# Editing a nanobody against a Chloroflexota protein

The target was a gamma-butyrobetaine hydroxylase-like N-terminal domain-containing protein from unclassified Chloroflexota.

Target sequence: MHADRGAGTLEIEWPDGHRTVYDAPTLRWLCPCASCRGEAGMPGWLDSNPTLTPEQTRLVDAVLVGSYALCPTWADGHHTGIYPFERLREACPCPEDVARRAAAAEGGRR

Starting nanobody, numbered sequentially: QVQLQESGGGLVQPGGSLRLSCAASGTPLRYSTLGWYRQAPGKERELVASISSLDTTVYAESVEGRFTISRDNVKNTLYLQMNSLKPEDTAMYYCRDYFFGSWGQGTQVTVSS

Modelled complex:
């Protein structure tokens, strides 16, 4: 994977050559950290559906966490979200990947 | 904590209609990529319809023209409108959030005379 921060976006190039683009507000709302999503019965901050400030949705940096994830830093100083690459690819919103998911068989649910 | 709960399944005659709902908590669906899946007894779970965070939709060939996926961002609910139902649409229907990997518990749809 190769990831680049653009003007208000995060772009990821995958080993198969596909390119995923997330706009910064979408990425901020997807933050999986315990503070944003809650843990062990405690609600997360984003559960209240707050109005986000421009600084809370302005991406200022993104660094790799091992080989499996990205950690964005936001203009408000928030930097605790660990976004797994697997999840970022699974949720890619581009028409090509939406069509690919429609063609693929998912495993059974148990 | 993203949680999904399906409802709206039931028994319906061929040619009938149902609307499935998937109520979400813990994340606004406005920014989510979501899907409806189904699983009939003895078969693998298959994708029925998907809607991306950019509102791009796609449908399995077997349901195209009959089913419509949509979302209501105010109610934070994903829908599947199922028209012209056939016996082969009989299955347990599940909703999924792709980024968090969450599944609902499922709602049964049975199409028989």
């Amino acid at each position: 994977m190769h990831a680049d921060r653009g003007a208000g976006t995060l772009e990821i190039e995958w080993p198969d050559g596909h390119r995923t683009v997330y706009d910064a507000p979408t990425l901020r709302w997807l933050c999986p950290c315990a503070s944003c999503r809650g843990e062990a019965g405690m609600p997360g901050w984003l559960d209240s559906n707050p109005t986000l400030t421009p600084e809370q949705t302005r991406l200022v940096d993104a660094v790799l966490v091992g080989s499996y994830a990205l950690c964005p830093t936001w203009a408000d100083g928030h930097h605790t979200g660990i976004y797994p690459f697997e999840r970022l690819r699974e949720a890619c919103p581009c028409p090509e990947d939406v069509a690919r998911r429609a063609a693929a068989a998912e495993g059974g649910r148990r | 904590q993203v949680q999904l709960q399906e409802s709206g399944g039931g028994l319906v005659q061929p040619g009938g209609s149902l609307r499935l709902s998937c109520a979400a908590s813990g994340t606004p669906l406005r920014y989510s990529t979501l899907g409806w899946y189904r699983q009939a007894p003895g078969k693998e779970r298959e994708l029925v319809a998907s809607i991306s965070s950019l509102d791009t939709t796609v449908y399995a060939e077997s349901v195209e023209g009959r089913f419509t996926i949509s979302r209501d961002n105010v109610k934070n609910t994903l829908y599947l409108q199922m028209n012209s139902l056939k016996p082969e649409d009989t299955a347990m229907y599940y909703c999924r959030d792709y980024f968090f990997g969450s599944w609902g518990q499922g709602t049964q749809v049975t199409v028989s005379s």

All structures and binding changes were predicted by computer, not measured.

## Candidate 1

The edit p.Tyr31Gln replaced a CDR1 ring that lay against target Thr26 and Trp29. Predicted affinity was severely compromised, so the starting design remained the template. No reliable pose emerged, perhaps because a flexible amide could not replace the broad aromatic face.

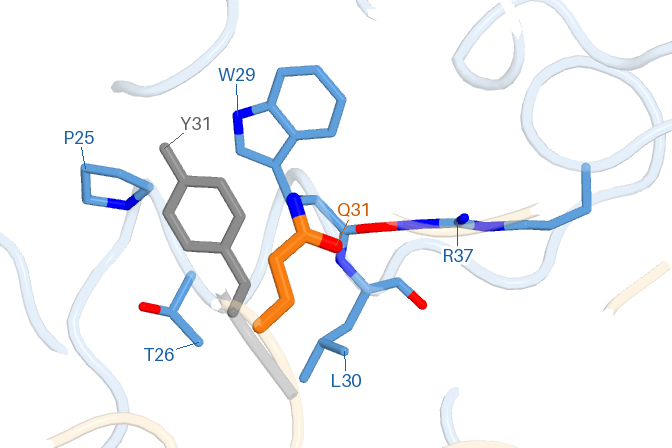
p.Tyr31Gln overlaid on the template pose near target Thr26 and Trp29, with the old side chain gray, the new orange and target residues blue. Throughout, dashed lines are the polar contacts of just the one model drawn; the text follows the consensus of the predictions, so the two can differ.

## Candidate 2

In p.Ser52Asp + p.Thr56Asp + p.Tyr98Asn, the original CDR2 residues touched target Pro93 and Pro95, while CDR3's Tyr98 met target Arg87, Glu90, Ala91 and Arg101. The combination hurt predicted binding badly and was dropped. Its placement was uncertain; charges beside prolines and the lost ring were both plausible causes.

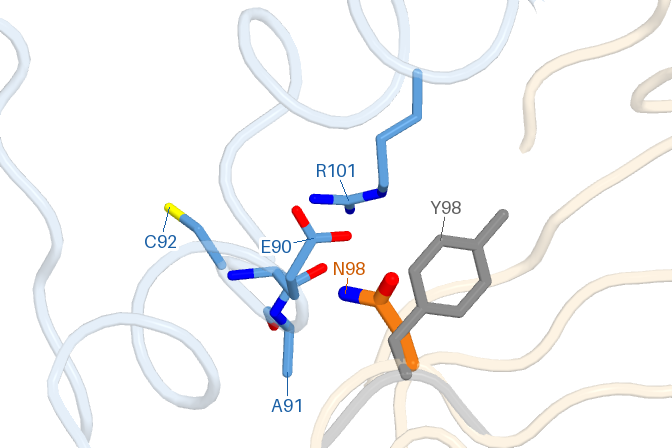
p.Tyr98Asn overlaid on the template pose near target Glu90, Ala91 and Arg101.

## Candidate 3

The edits p.Tyr31Ile + p.Arg96Ser + p.Phe100Val changed Tyr31, a CDR3 arginine near like-charged target Arg87, and a CDR3 ring against target Leu30, Pro32 and Arg37. The computed verdict was strongly unfavorable, and the template stayed. No dependable pose resulted. Lost aromatic packing may have outweighed any relief from repulsion.

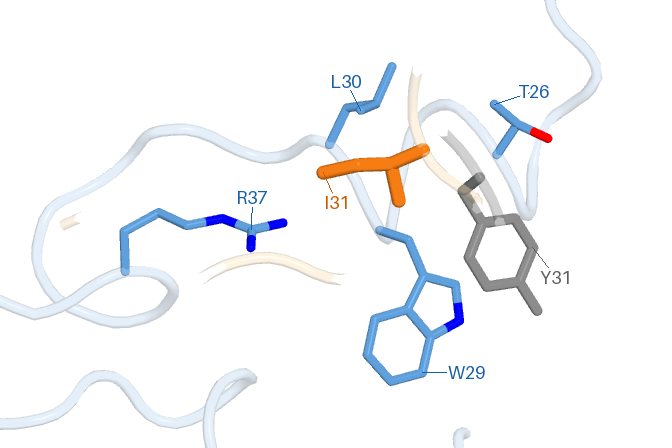
p.Tyr31Ile overlaid on the template pose near target Thr26 and Trp29.

## Candidate 4

CDR1's Thr33 touched target Ala91 and hydrogen-bonded to its backbone. With p.Thr33Trp, the modelled interaction was severely undermined, and the edit was discarded. The complex was poorly defined, suggesting insufficient room for an indole.

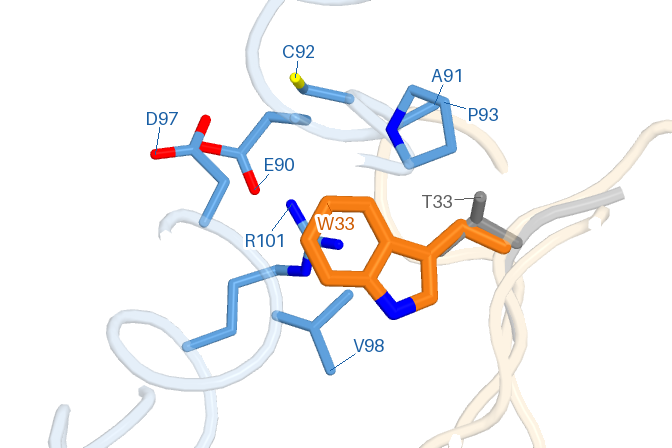
p.Thr33Trp overlaid on the template pose near target Ala91, Pro93 and Arg101.

## Candidate 5

The edit p.Ser52Met removed a hydroxyl from the residue that hydrogen-bonded to target Pro93's backbone. The variant looked like a far worse binder in the prediction and was set aside. It found no convincing pose; methionine was probably too long and could not offer the same bond.

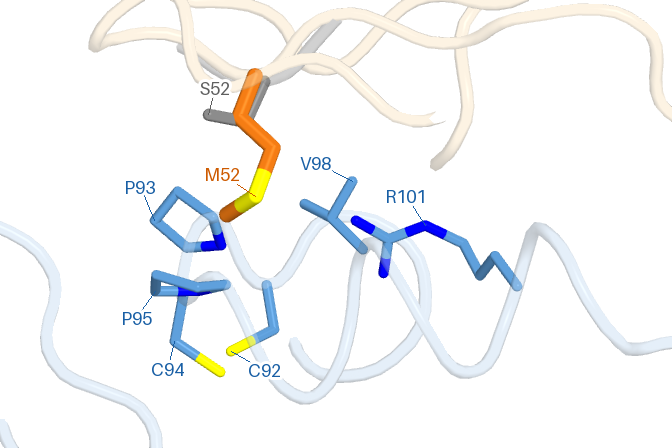
p.Ser52Met overlaid on the template pose near target Pro93 and Pro95.

## Candidate 6

The edit p.Ser50Gly trimmed a CDR2 residue that only grazed target Val98. It was predicted to be about neutral for binding, and the template was kept. Glycine made no lasting contact, but serine had apparently contributed little in this template.

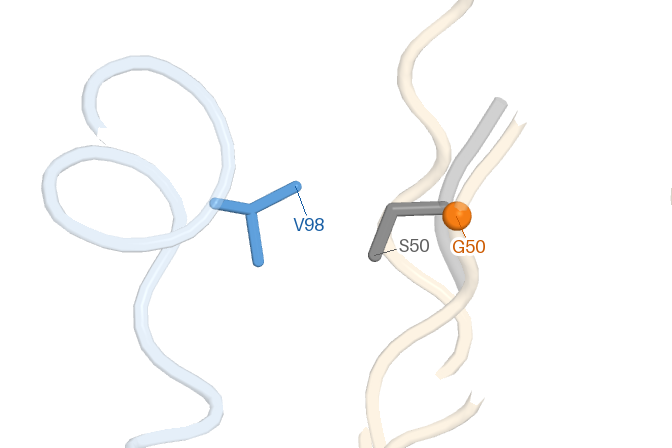
p.Ser50Gly beside target Val98.

## Candidate 7

The edits p.Tyr31Trp + p.Leu54Ile + p.Thr56Gly altered Tyr31, by target Trp29, and CDR2 residues resting on target Pro93 and Pro95. Expected affinity fell sharply, leaving the template in place. No trustworthy pose formed, and the larger ring, shifted branch and missing side chain could not be judged separately.

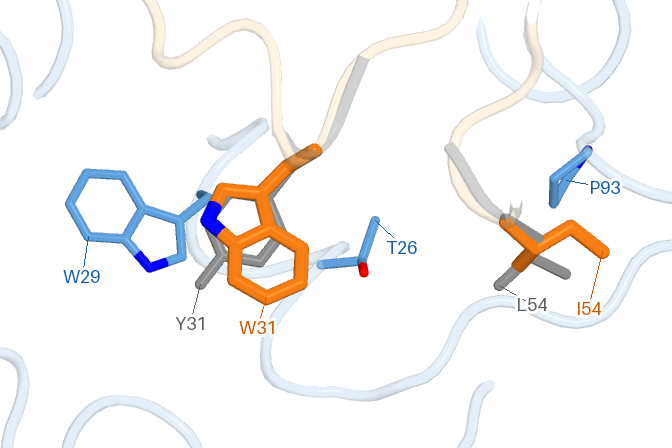
p.Tyr31Trp and p.Leu54Ile overlaid on the template pose near target Thr26, Trp29 and Pro93.

## Candidate 8

The edit p.Val58Phe enlarged a CDR2 residue lying against target Val98, Ala99 and Ala102. Predicted binding hardly changed, so valine stayed. Phenylalanine kept target Val98 and Ala102 but lost Ala99, while binder Gln1 and Tyr98 lost contacts with target Gly38 and Glu90, respectively. This helical surface seemed to tolerate bulk without rewarding it.

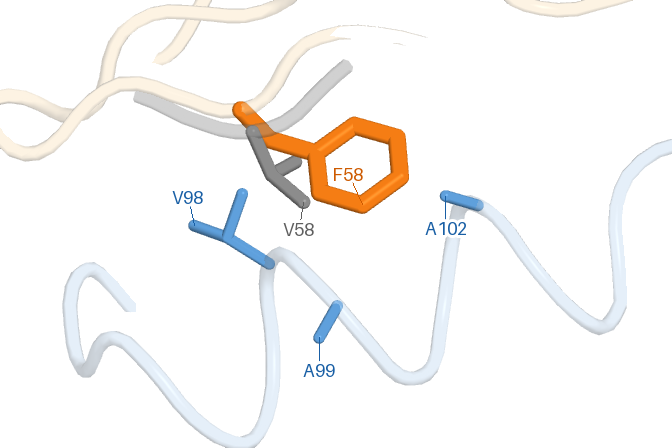
p.Val58Phe beside target Val98, Ala99 and Ala102.

## Candidate 9

The edit p.Thr33Ser removed a methyl group from the residue bonded to target Ala91's backbone. The computed effect on binding was favorable, and this candidate became the template. Serine preserved the bond and packing. Binder Ser50 gained a hydrogen bond to target Arg101, which framework Leu47 now also touched, although binder Gln1 lost its bond to target Gly38. The smaller residue may have allowed closer seating.

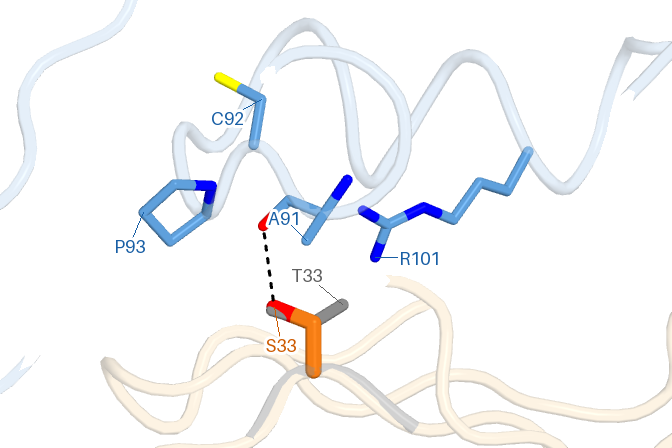
p.Thr33Ser beside target Ala91, Pro93 and Arg101.

## Candidate 10

CDR2's Ser53 only brushed target Pro93. With p.Ser53Asp, the predicted interaction was greatly weakened, and serine was retained. No credible pose remained. So light a contact did not explain this, though desolvating a carboxylate could have been costly.

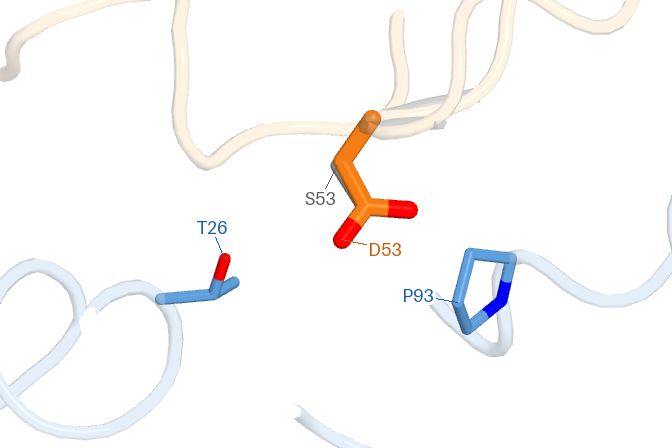
p.Ser53Asp overlaid on the template pose near target Thr26 and Pro93.

## Candidate 11

The edit p.Ser53His placed a ring at that same marginal contact with target Pro93. The variant was modelled as a worse binder than the template and was dropped. Histidine reached target Tyr22, Thr26 and Pro93, but binder Ser50 lost its bond to target Arg101. The added packing may have displaced the loop.

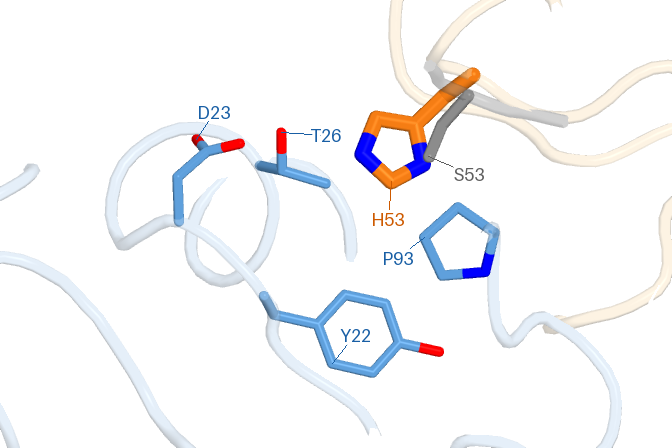
p.Ser53His beside target Tyr22, Thr26 and Pro93.

## Candidate 12

The edit p.Pro28Glu replaced a CDR1 proline resting on target Trp29. It was predicted to be highly detrimental to binding and was not kept. The pose became uncertain. Proline probably supplied both a nonpolar face and a constrained backbone.

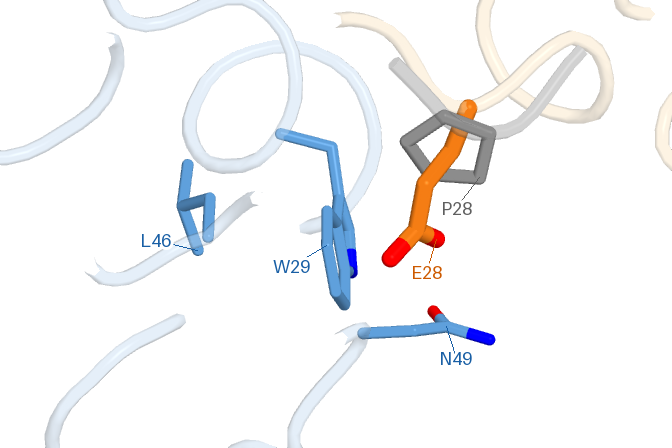
p.Pro28Glu overlaid on the template pose near target Trp29, Leu46 and Asn49.

## Candidate 13

In p.Ser50Glu + p.Ser52Gly + p.Phe100Trp, the original serines hydrogen-bonded to target Arg101 and Pro93, and the phenylalanine touched target Leu30 and Arg37. Computed affinity was severely compromised, and the template stood. No reliable arrangement emerged. Lost hydroxyls or an oversized ring might have been responsible, despite glutamate's potential attraction to arginine.

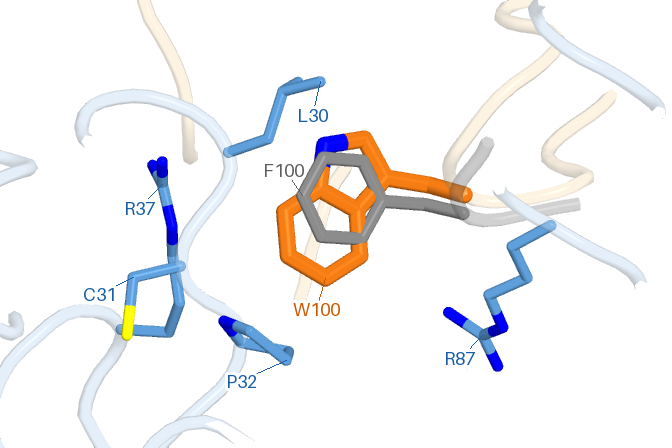
p.Phe100Trp beside target Leu30, Pro32 and Arg37.

## Candidate 14

The edits p.Pro28Val + p.Ser52Ala + p.Gly101Asp changed residues touching target Trp29, bonding to target Pro93 and, in CDR3, skimming target Arg87. Together they hurt predicted binding greatly and were discarded. Valine added target Asn49 and aspartate lay against target Arg87, but alanine lost the hydrogen bond. Binder Leu47 and Ser50 also released target Arg101. The new packing apparently could not compensate.

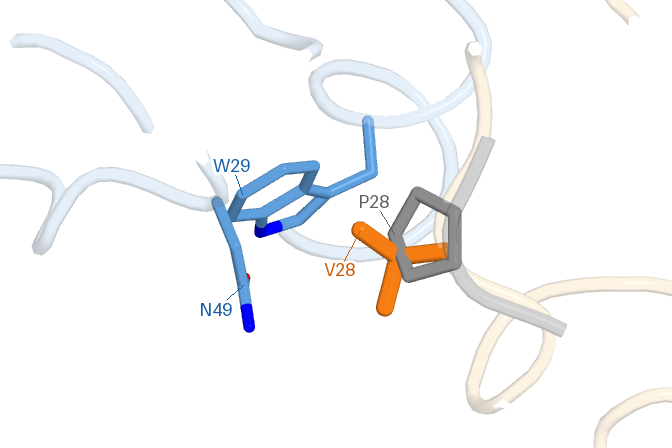
p.Pro28Val beside target Trp29 and Asn49.

## Candidate 15

The edits p.Pro28Leu + p.Ser53Thr + p.Gly101Glu altered the contact with target Trp29 and the faint ones with target Pro93 and Arg87. The predicted effect was strongly unfavorable, and none was retained. Leucine touched target Trp29 and Asn49, threonine remained peripheral, and glutamate met target Arg87 but approached like-charged Glu86. Binder Leu47 and Ser50 again lost target Arg101. Repulsion or the missing proline could have contributed.

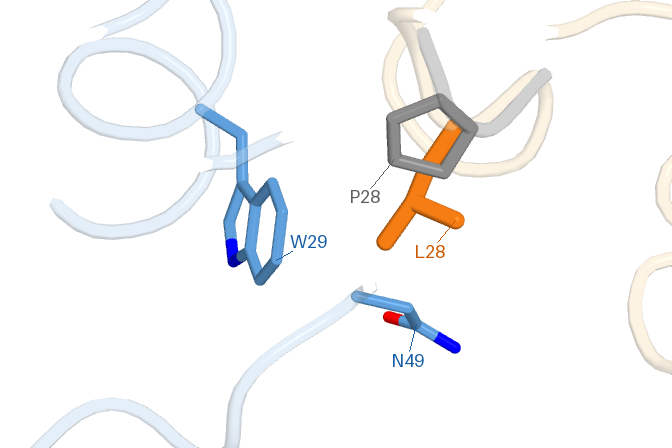
p.Pro28Leu beside target Trp29 and Asn49.

## Candidate 16

CDR3's Phe99 nestled among target Leu30, Tyr83, Arg87, Leu88 and Ala91. With p.Phe99Leu, the modelled interaction was badly undermined, so phenylalanine stayed. The variant had no well-defined pose, suggesting that leucine could not fill this largely hydrophobic pocket.

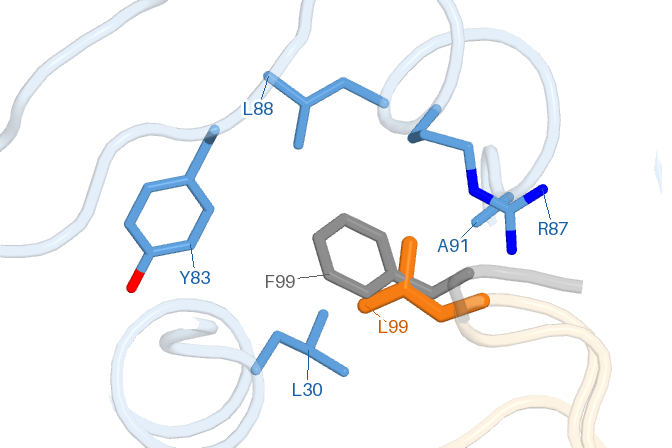
p.Phe99Leu overlaid on the template pose among target Leu30, Tyr83, Arg87, Leu88 and Ala91.

## Candidate 17

The edit p.Thr57Tyr enlarged a CDR2 residue that scarcely reached target Val98. The variant was predicted to be a better binder and became the template. Tyrosine touched target Val98 just as lightly, so the contacts left the gain unexplained.

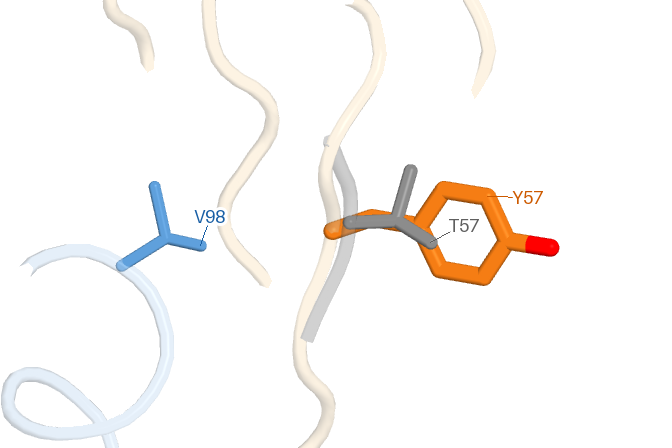
p.Thr57Tyr beside target Val98.

## Candidate 18

In p.Thr27Leu + p.Thr56Tyr + p.Tyr57Phe, CDR1's Thr27 had hydrogen-bonded to target Arg37, Thr56 had touched target Pro95 and Val98, and Tyr57 had grazed the latter. The set was predicted to benefit binding and became the template. Leucine gave up the bond and brushed target Trp29, Leu30 and Arg37, while the other positions kept their partners. Tyr56 may have covered the nonpolar patch better, but no edit was isolated.

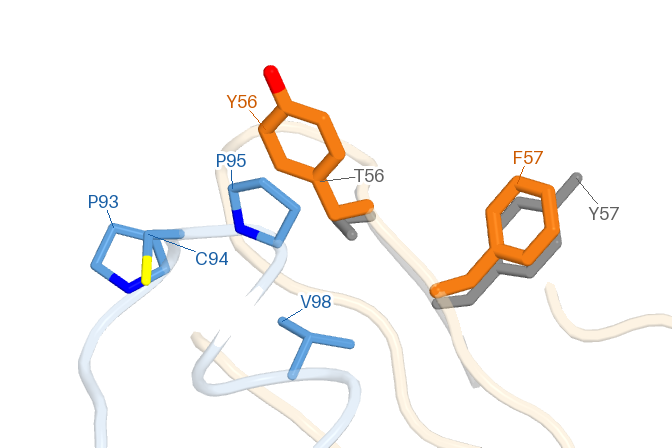
p.Thr56Tyr and p.Tyr57Phe beside target Pro95 and Val98.

## Candidate 19

The edit p.Tyr31Leu replaced the ring now lying against target Pro25, Thr26 and Trp29. Predicted affinity dropped steeply, and tyrosine was kept. Leucine retained target Thr26 and Trp29 but missed Pro25, and binder Val58 lost target Ala99. Hydrophobicity alone seemed insufficient without tyrosine's shape and reach.

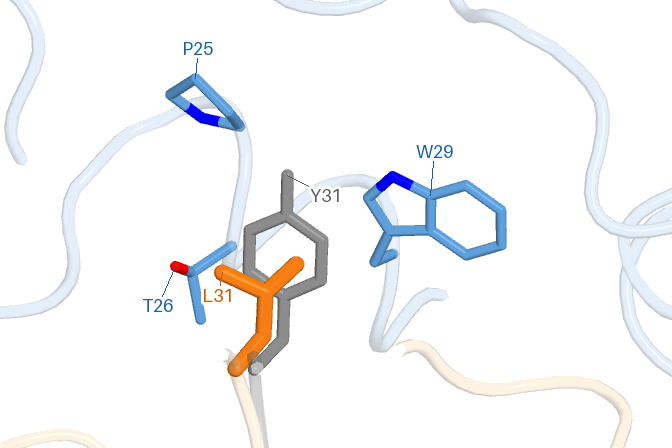
p.Tyr31Leu beside target Pro25, Thr26 and Trp29.

## The final design and the target's preferences

Candidate 18 was best overall, with a confidently modelled interface and far better predicted binding than the start. It carried p.Thr27Leu + p.Thr33Ser + p.Thr56Tyr + p.Thr57Phe.

Final sequence: QVQLQESGGGLVQPGGSLRLSCAASGLPLRYSSLGWYRQAPGKERELVASISSLDYFVYAESVEGRFTISRDNVKNTLYLQMNSLKPEDTAMYYCRDYFFGSWGQGTQVTVSS

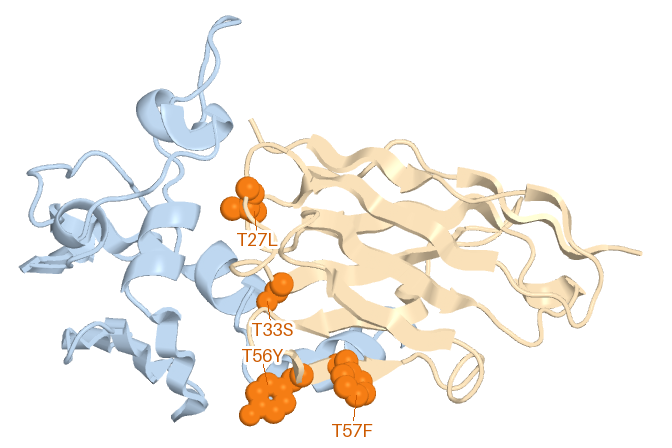
The final complex, with the target pale blue, the binder pale orange and side chains differing from the start as orange spheres.

The predictions favored binder Pro28 and Tyr31 against target Trp29, and Phe99 in the pocket lined by target Leu30, Tyr83 and Leu88. Binder Tyr98 and Phe100 flanked that anchor, although both were only replaced alongside other edits. Small hydroxyl residues suited the target backbone, with binder Ser33 at Ala91 and Ser52 at Pro93, while binder Ser50 reached target Arg101. Aromatics were accommodated at binder positions 56 and 57, near target Pro95 and Val98, and valine sufficed at 58.

The predictions argued against replacing binder Pro28, Tyr31 or Phe99, adding bulk at 33, 52 or 53, or placing an acid at 53. Extra contacts brought no predicted benefit when established hydrogen bonds were lost with them at binder Ser50 or Ser52.